# Substitutions in a minibinder against an Actinomycetes carrier protein

The target is a carrier domain-containing protein from Actinomycetes, possibly represented here by a single domain. Its binding site spans helices and loops that mix acidic, small and hydrophobic side chains.

Target sequence: MWWAPPNESEVRFPVASPRIAAENVIREFLGRIKKDPASPLDAPLYADGVGLDSLETAELSALLEDEFGSDPFSSADELPQTLAEVLDHYGAAVEAEAV

Starting minibinder, 94 residues: SMEELRRLLKIFLVGVVIFARRNGKTDGISEEDFRNRLREFLRRNPGVDEDDVLKLLNEWEDYSEEELKELYPDASEAKIKIYKKILESIKALQ

Backbone model:
Amino acid sequence: MWWAPPNESEVRFPVASPRIAAENVIREFLGRIKKDPASPLDAPLYADGVGLDSLETAELSALLEDEFGSDPFSSADELPQTLAEVLDHYGAAVEAEAV
Amino acid sequence: SMEELRRLLKIFLVGVVIFARRNGKTDGISEEDFRNRLREFLRRNPGVDEDDVLKLLNEWEDYSEEELKELYPDASEAKIKIYKKILESIKALQ
């Protein structure tokens, strides 16, 4: 199907949470740059894990900004160290049981 | 085109800032580190002329904190000052 921007008033489809949507975008990006798209959420992002260098990280930063309007690599006070920390910018993981 | 070059330059500058933050170099970037980041960028973007990049870097005005907040709207004031310091050090190398 051709990509077309959805009209916000016409969104009737199930919408993935921003966190889940961001995970899908990131894992697709990892595949495109020959990293492991199945990397665990707790895998380190950089040389000791996924293997992102600073330019690849900047490319991911630009992609996330384009897709979601912001990204944690540019805006967060500390650089994310794992995929889970990147995703936390877009929403909490499945909420733990209350109490 | 000039628009594409400016977009690529933004990506390059973000990459330099990320490099500096990852390595604890929040007071500025060395000439060696800058040249290494520039070389890697040019390898990944073979249609980009180094002289054009350096000319654009040299022609940009110093970034104000307000301009940096437009680029990084969620960044804290402390983060913005770190970005400004790193970007100023890049321009000083020109």

Binder helix 1 lies across target S54, T57, A58 and A62 and reaches the target loop residues Y46 and L79. Binder helix 2 faces target D53, L55 and E56. All structures and outcomes here are computed, not measured experimentally. Each round modifies the parent sequence, meaning the best design so far, and every substitution is in the binder.

## Round 1: E40->R

The E40->R variant looks like a far worse binder than the parent sequence in the prediction. Binder E40, on helix 2, sits near the similarly charged target D53, so reversing its charge seems attractive. With arginine, however, the complex cannot be modelled reliably, leaving no contacts to explain the loss.

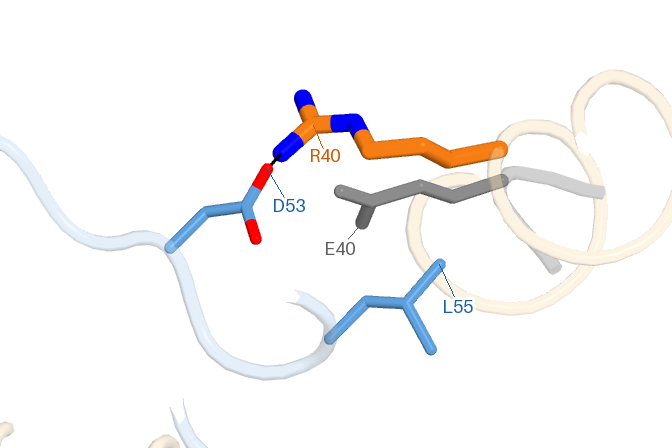
E40->R beside target D53 and L55, with the old side chain gray, the new one orange and target residues blue. These views use one predicted model apiece and draw its polar contacts as dashes; the discussion ignores those that don't recur across predictions.

## Round 2: F41->N

The predicted verdict on F41->N is strongly detrimental. Binder F41, on helix 2, only grazes target L55, yet the asparagine variant has no dependable placement on the target. The aromatic ring may support the binder's own core in a way that a small polar amide cannot.

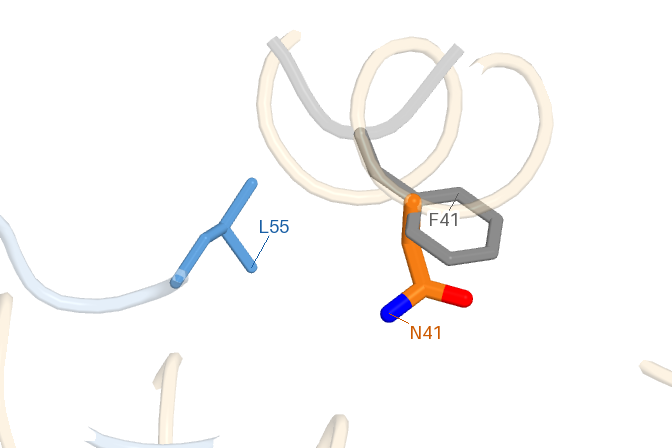
F41->N beside target L55.

## Round 3: V14->K

Once V14->K is in the sequence, affinity is expected to be much higher. On helix 1, valine simply rests against target A58. Lysine keeps that contact, hydrogen-bonds to target S61 and S74, and forms a salt bridge with target E65. Its long stem and charged tip probably reach polar partners unavailable to valine. Binder R7 also gains a salt bridge with target D66. The substitution is carried forward.

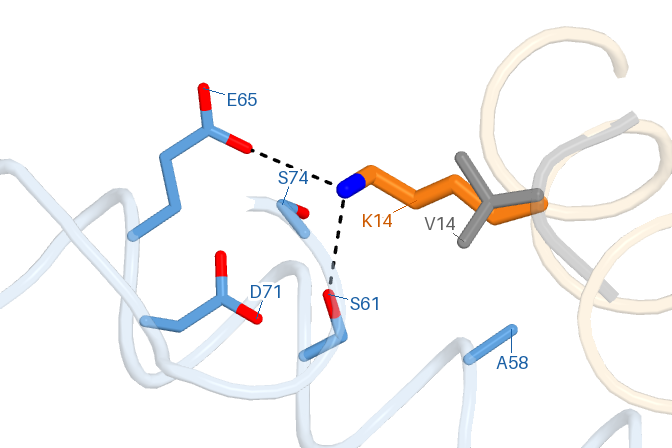
V14->K among target A58, S61, E65, D71 and S74.

## Round 4: I11->F

As modelled, I11->F looks like a much weaker binder than the parent sequence. Binder I11, on helix 1, fits against target A58, E59 and A62. Phenylalanine gives no trustworthy bound arrangement, perhaps because its ring is too bulky where the helices approach closely.

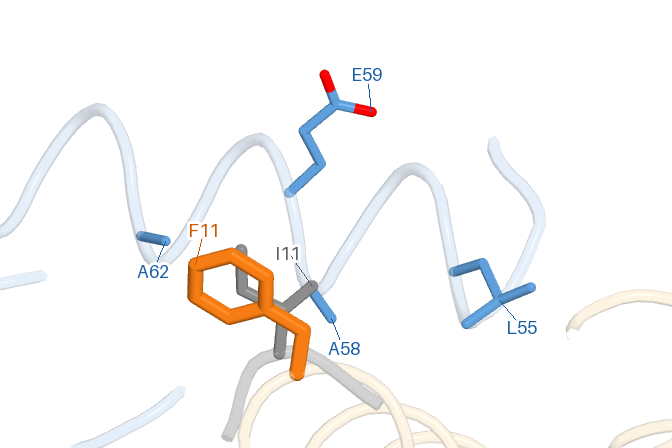
I11->F facing target L55, A58, E59 and A62.

## Round 5: R44->L

For R44->L, the computed verdict is strongly detrimental. Leucine preserves this helix 2 position's contact with target L55 but loses the salt bridge to target D53. Binder Y72 also replaces binder K79 against target S74. A purely hydrophobic side chain may be poorly suited to the acidic surroundings of target L55.

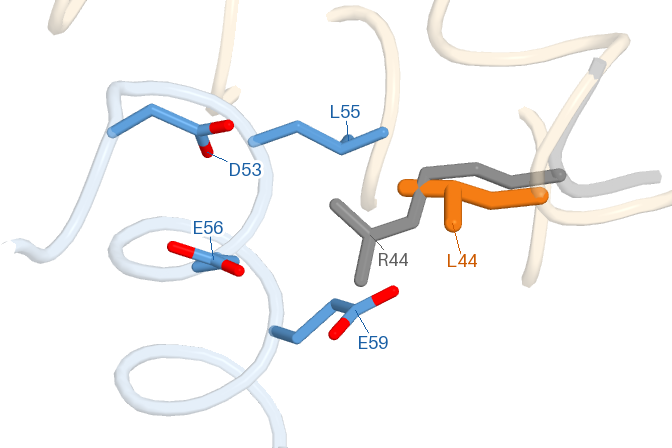
R44->L near target D53, L55, E56 and E59.

## Round 6: I11->T

With I11->T in place, predicted affinity is much lower. Threonine still meets target A58 and E59 but no longer reaches target A62. Together with the phenylalanine result, this suggests that the position needs both the size and the nonpolar character of isoleucine.

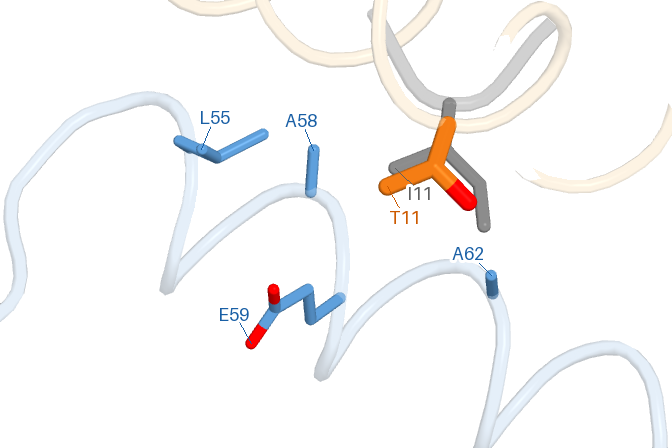
I11->T facing target L55, A58, E59 and A62.

## Round 7: R22->L + R44->Y

The R22->L + R44->Y variant looks neither better nor worse than the parent sequence in predicted binding. On helix 1, leucine keeps arginine's contacts with target Y46 and L79. At binder position 44, tyrosine stays against target L55 and exchanges the salt bridge to target D53 for a hydrogen bond to target E56. Its hydroxyl may supply what leucine lacks in round 5, although the paired substitutions could also offset each other. Neither is kept.

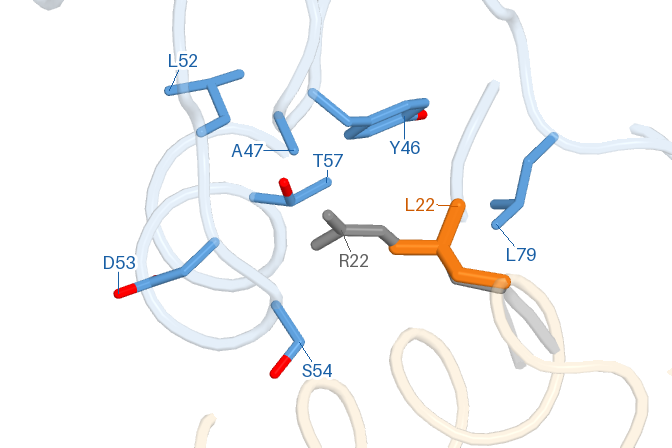
R22->L with nearby target residues, including Y46, L52 and L79.

## Round 8: F19->V

The prediction rates F19->V as strongly detrimental. Either side chain at this helix 1 position only brushes target S54. Elsewhere, binder R7, I18 and R22 lose contacts with target D66, S54 and L79, respectively, while binder R37 and D74 gain contacts with target S54 and S74. The ring may therefore matter indirectly, by holding helix 1 in position.

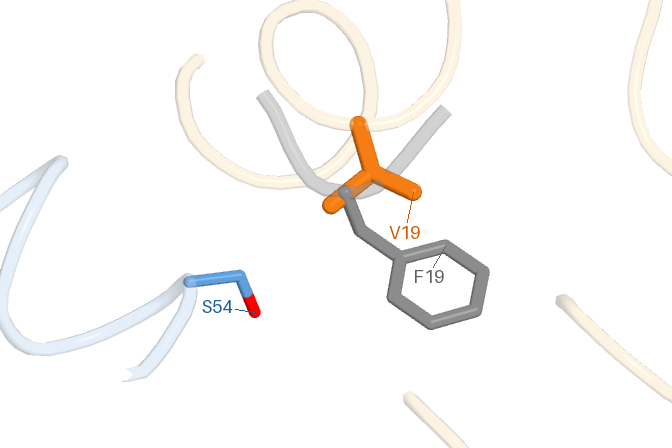
F19->V beside target S54.

## Round 9: I18->T

Once I18->T is introduced, affinity is predicted to fall sharply. Binder I18, on helix 1, spans target S54, T57, A58 and L79. Threonine retains only the polar pair, so losing the hydrophobic packing against target A58 and L79 is the likely cost.

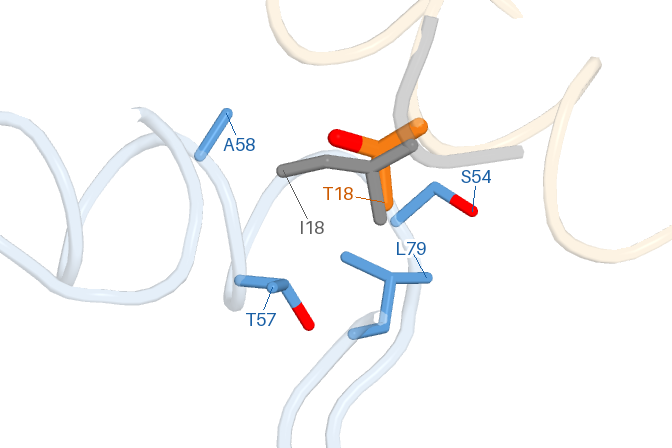
I18->T among target S54, T57, A58 and L79.

## Round 10: R7->M

The modelled R7->M variant looks like a worse binder than the parent sequence. Arginine, early in helix 1, forms a salt bridge with target D66, whereas neutral methionine finds no lasting partner. Binder Y83 gains a hydrogen bond to the target S74 backbone as binder K79 leaves that residue. Losing a positive charge beside an acidic surface plausibly explains the decline.

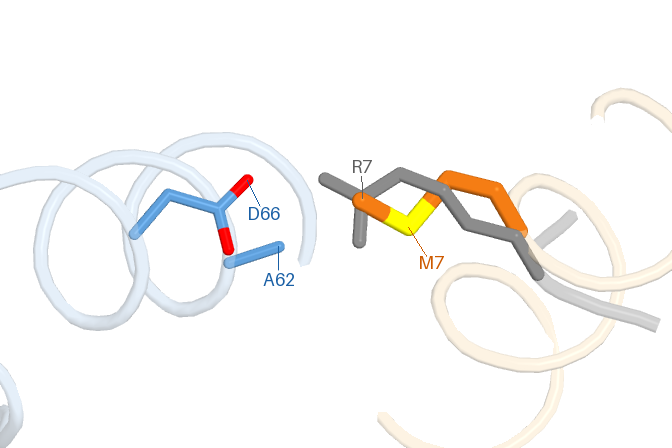
R7->M near target A62 and D66.

## Round 11: R22->Y + D74->L

The computed verdict on R22->Y + D74->L is strongly detrimental. Tyrosine keeps arginine's contact with target L79 but loses target Y46. In a binder loop, D74 lightly touches target S70 and S75, while leucine settles against target G69. Either change could be responsible, since neither is tested alone.

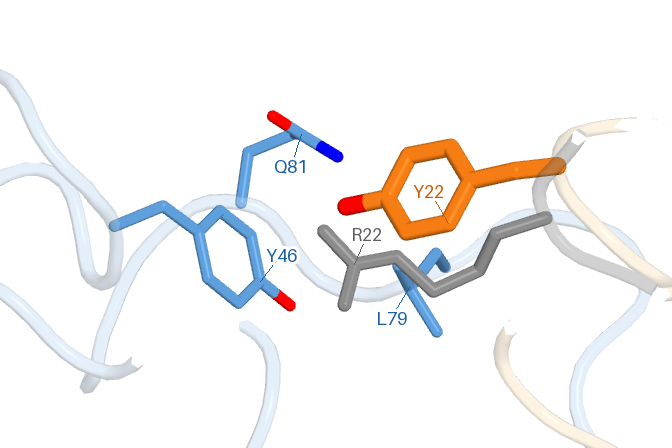
R22->Y near target Y46, L79 and Q81, with the old binder superimposed on the new pose.

## Round 12: L9->V

With L9->V in the sequence, expected affinity is higher. Neither residue at this helix 1 position makes sustained contact with the target. The backbone of binder G15 gains a hydrogen bond to target S54, while binder R7 loses target D66 and binder R44 loses target D53 and L55. These contacts do not readily explain the gain, which may come from packing within the binder. V9 joins K14 in the parent sequence.

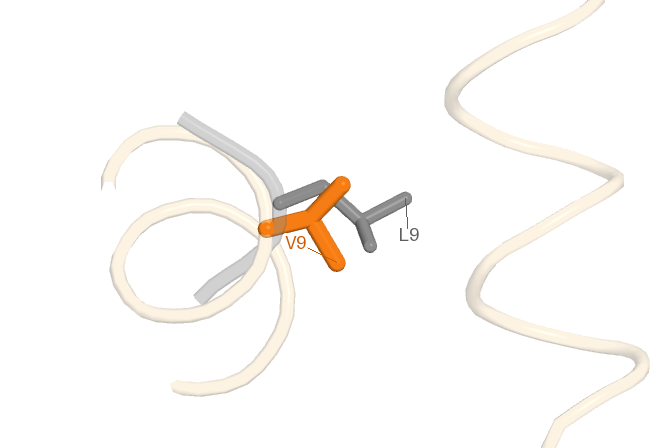
L9->V, with no target residue near enough to draw.

## Round 13: D74->P

The D74->P variant looks about equal to the parent sequence in predicted binding. Proline removes a negative charge near target E65 and D71, keeps contact with target S74 and packs against target E65. Binder R7 and K79 also regain target D66 and S74, respectively. The contacts do not explain why these changes bring no benefit, and D74 stays.

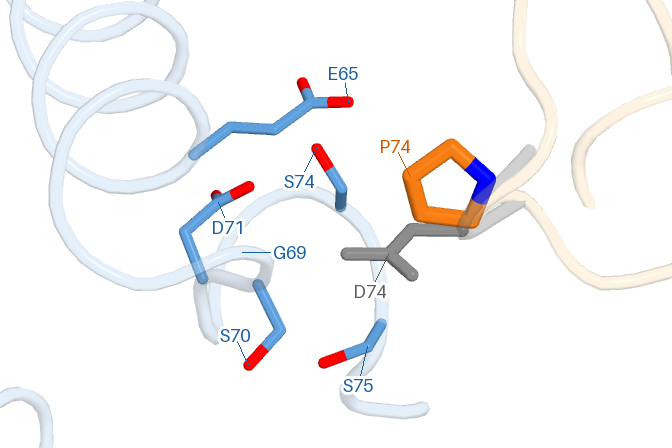
D74->P near target E65, G69, S70, D71, S74 and S75.

## Round 14: R21->M + R37->L

The predicted verdict on R21->M + R37->L is beneficial. On helix 1, methionine gives up arginine's hydrogen bonds to the backbone of target F73 and A76 but stays against target L79. On helix 2, leucine replaces a glancing contact with target S54 by packing against target L55.

Binder F12 and E40 also meet target L55 as binder F41 withdraws. Binder E40 no longer sits close to target D53, and binder R44 switches its salt bridge from target E56 to D53. Better burial of target L55 is a plausible explanation, but neither substitution can be credited alone. Both are carried forward.

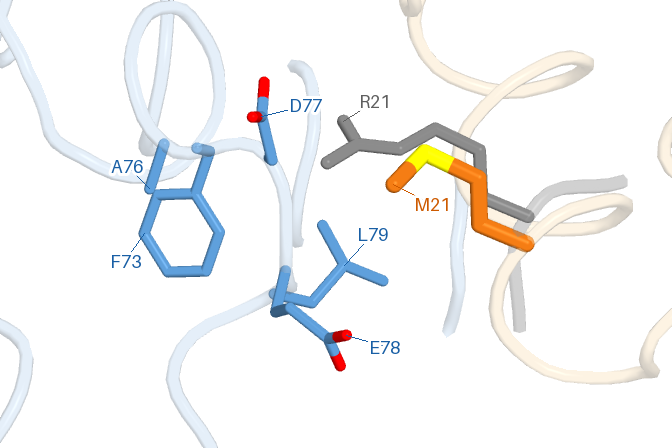
R21->M beside target F73, A76, D77, E78 and L79.

## Round 15: I18->Q + E40->W

Once I18->Q + E40->W is in the sequence, computed affinity is much lower. Glutamine loses target A58 and L79, just as threonine does. Tryptophan keeps glutamate's contact with target L55, while binder R44 leaves target D53 and L55 for target E59. The parallel with round 9 suggests a cost at position 18, though tryptophan may contribute.

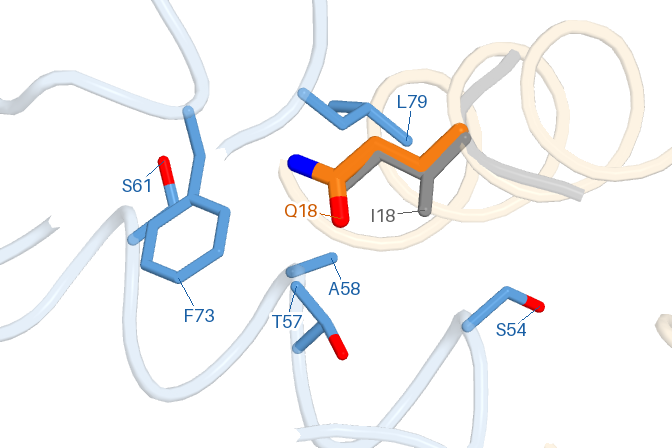
I18->Q among target S54, T57, A58, S61, F73 and L79.

## Round 16: G15->H

In the prediction, G15->H looks like a far worse binder than the parent sequence. Glycine, on helix 1, skims target S54, L55 and A58. Histidine hydrogen-bonds to target S54 and the target L55 backbone, but binder F12 and L37 lose target L55, and binder I11 loses target E59. The added side chain probably wedges the surfaces apart, so glycine stays.

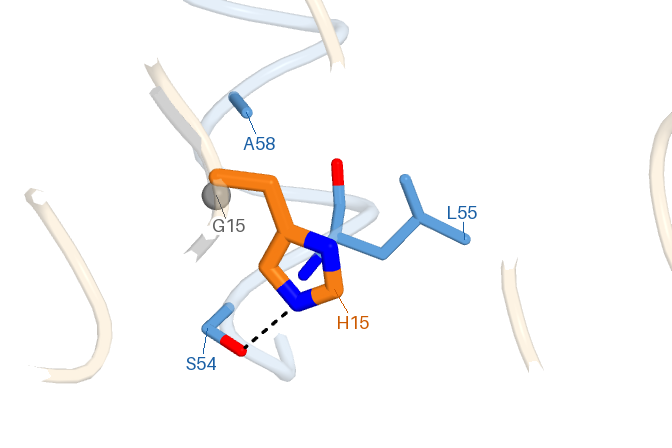
G15->H facing target S54, L55 and A58.

## The resulting design

The best design carries L9->V + V14->K + R21->M + R37->L. It is predicted to bind far better than the start, with a confidently modelled interface.

Final sequence: SMEELRRLVKIFLKGVVIFAMRNGKTDGISEEDFRNLLREFLRRNPGVDEDDVLKLLNEWEDYSEEELKELYPDASEAKIKIYKKILESIKALQ

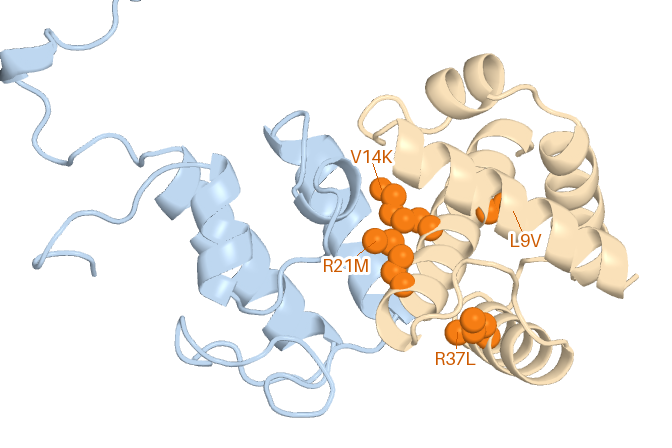
The final complex, with the target pale blue, the binder pale orange and the substituted side chains as orange spheres.

## What this target wants from a binder

The predictions favor a closely fitted helix 1, with isoleucine at binder position 11 against target A58 and A62, and another at 18 reaching target L79. Between them, they favor glycine at 15 and lysine at 14, which engages target S61, E65 and S74. Binder M21 and R22 cover target L79, with R22 also reaching target Y46.

Around target L55, the favored design places hydrophobic binder F12 and L37, while position 44 appears to need a polar tip for the neighboring acidic residues. The predictions also prefer binder R7, V9, F19 and F41 to the alternatives tried, the last three probably for indirect reasons.

They disfavor bulk at binder positions 11 and 15, polar replacements at 11, 18 and 41, and charge reversal at 40. New hydrogen bonds appear most useful when they leave the existing hydrophobic packing intact.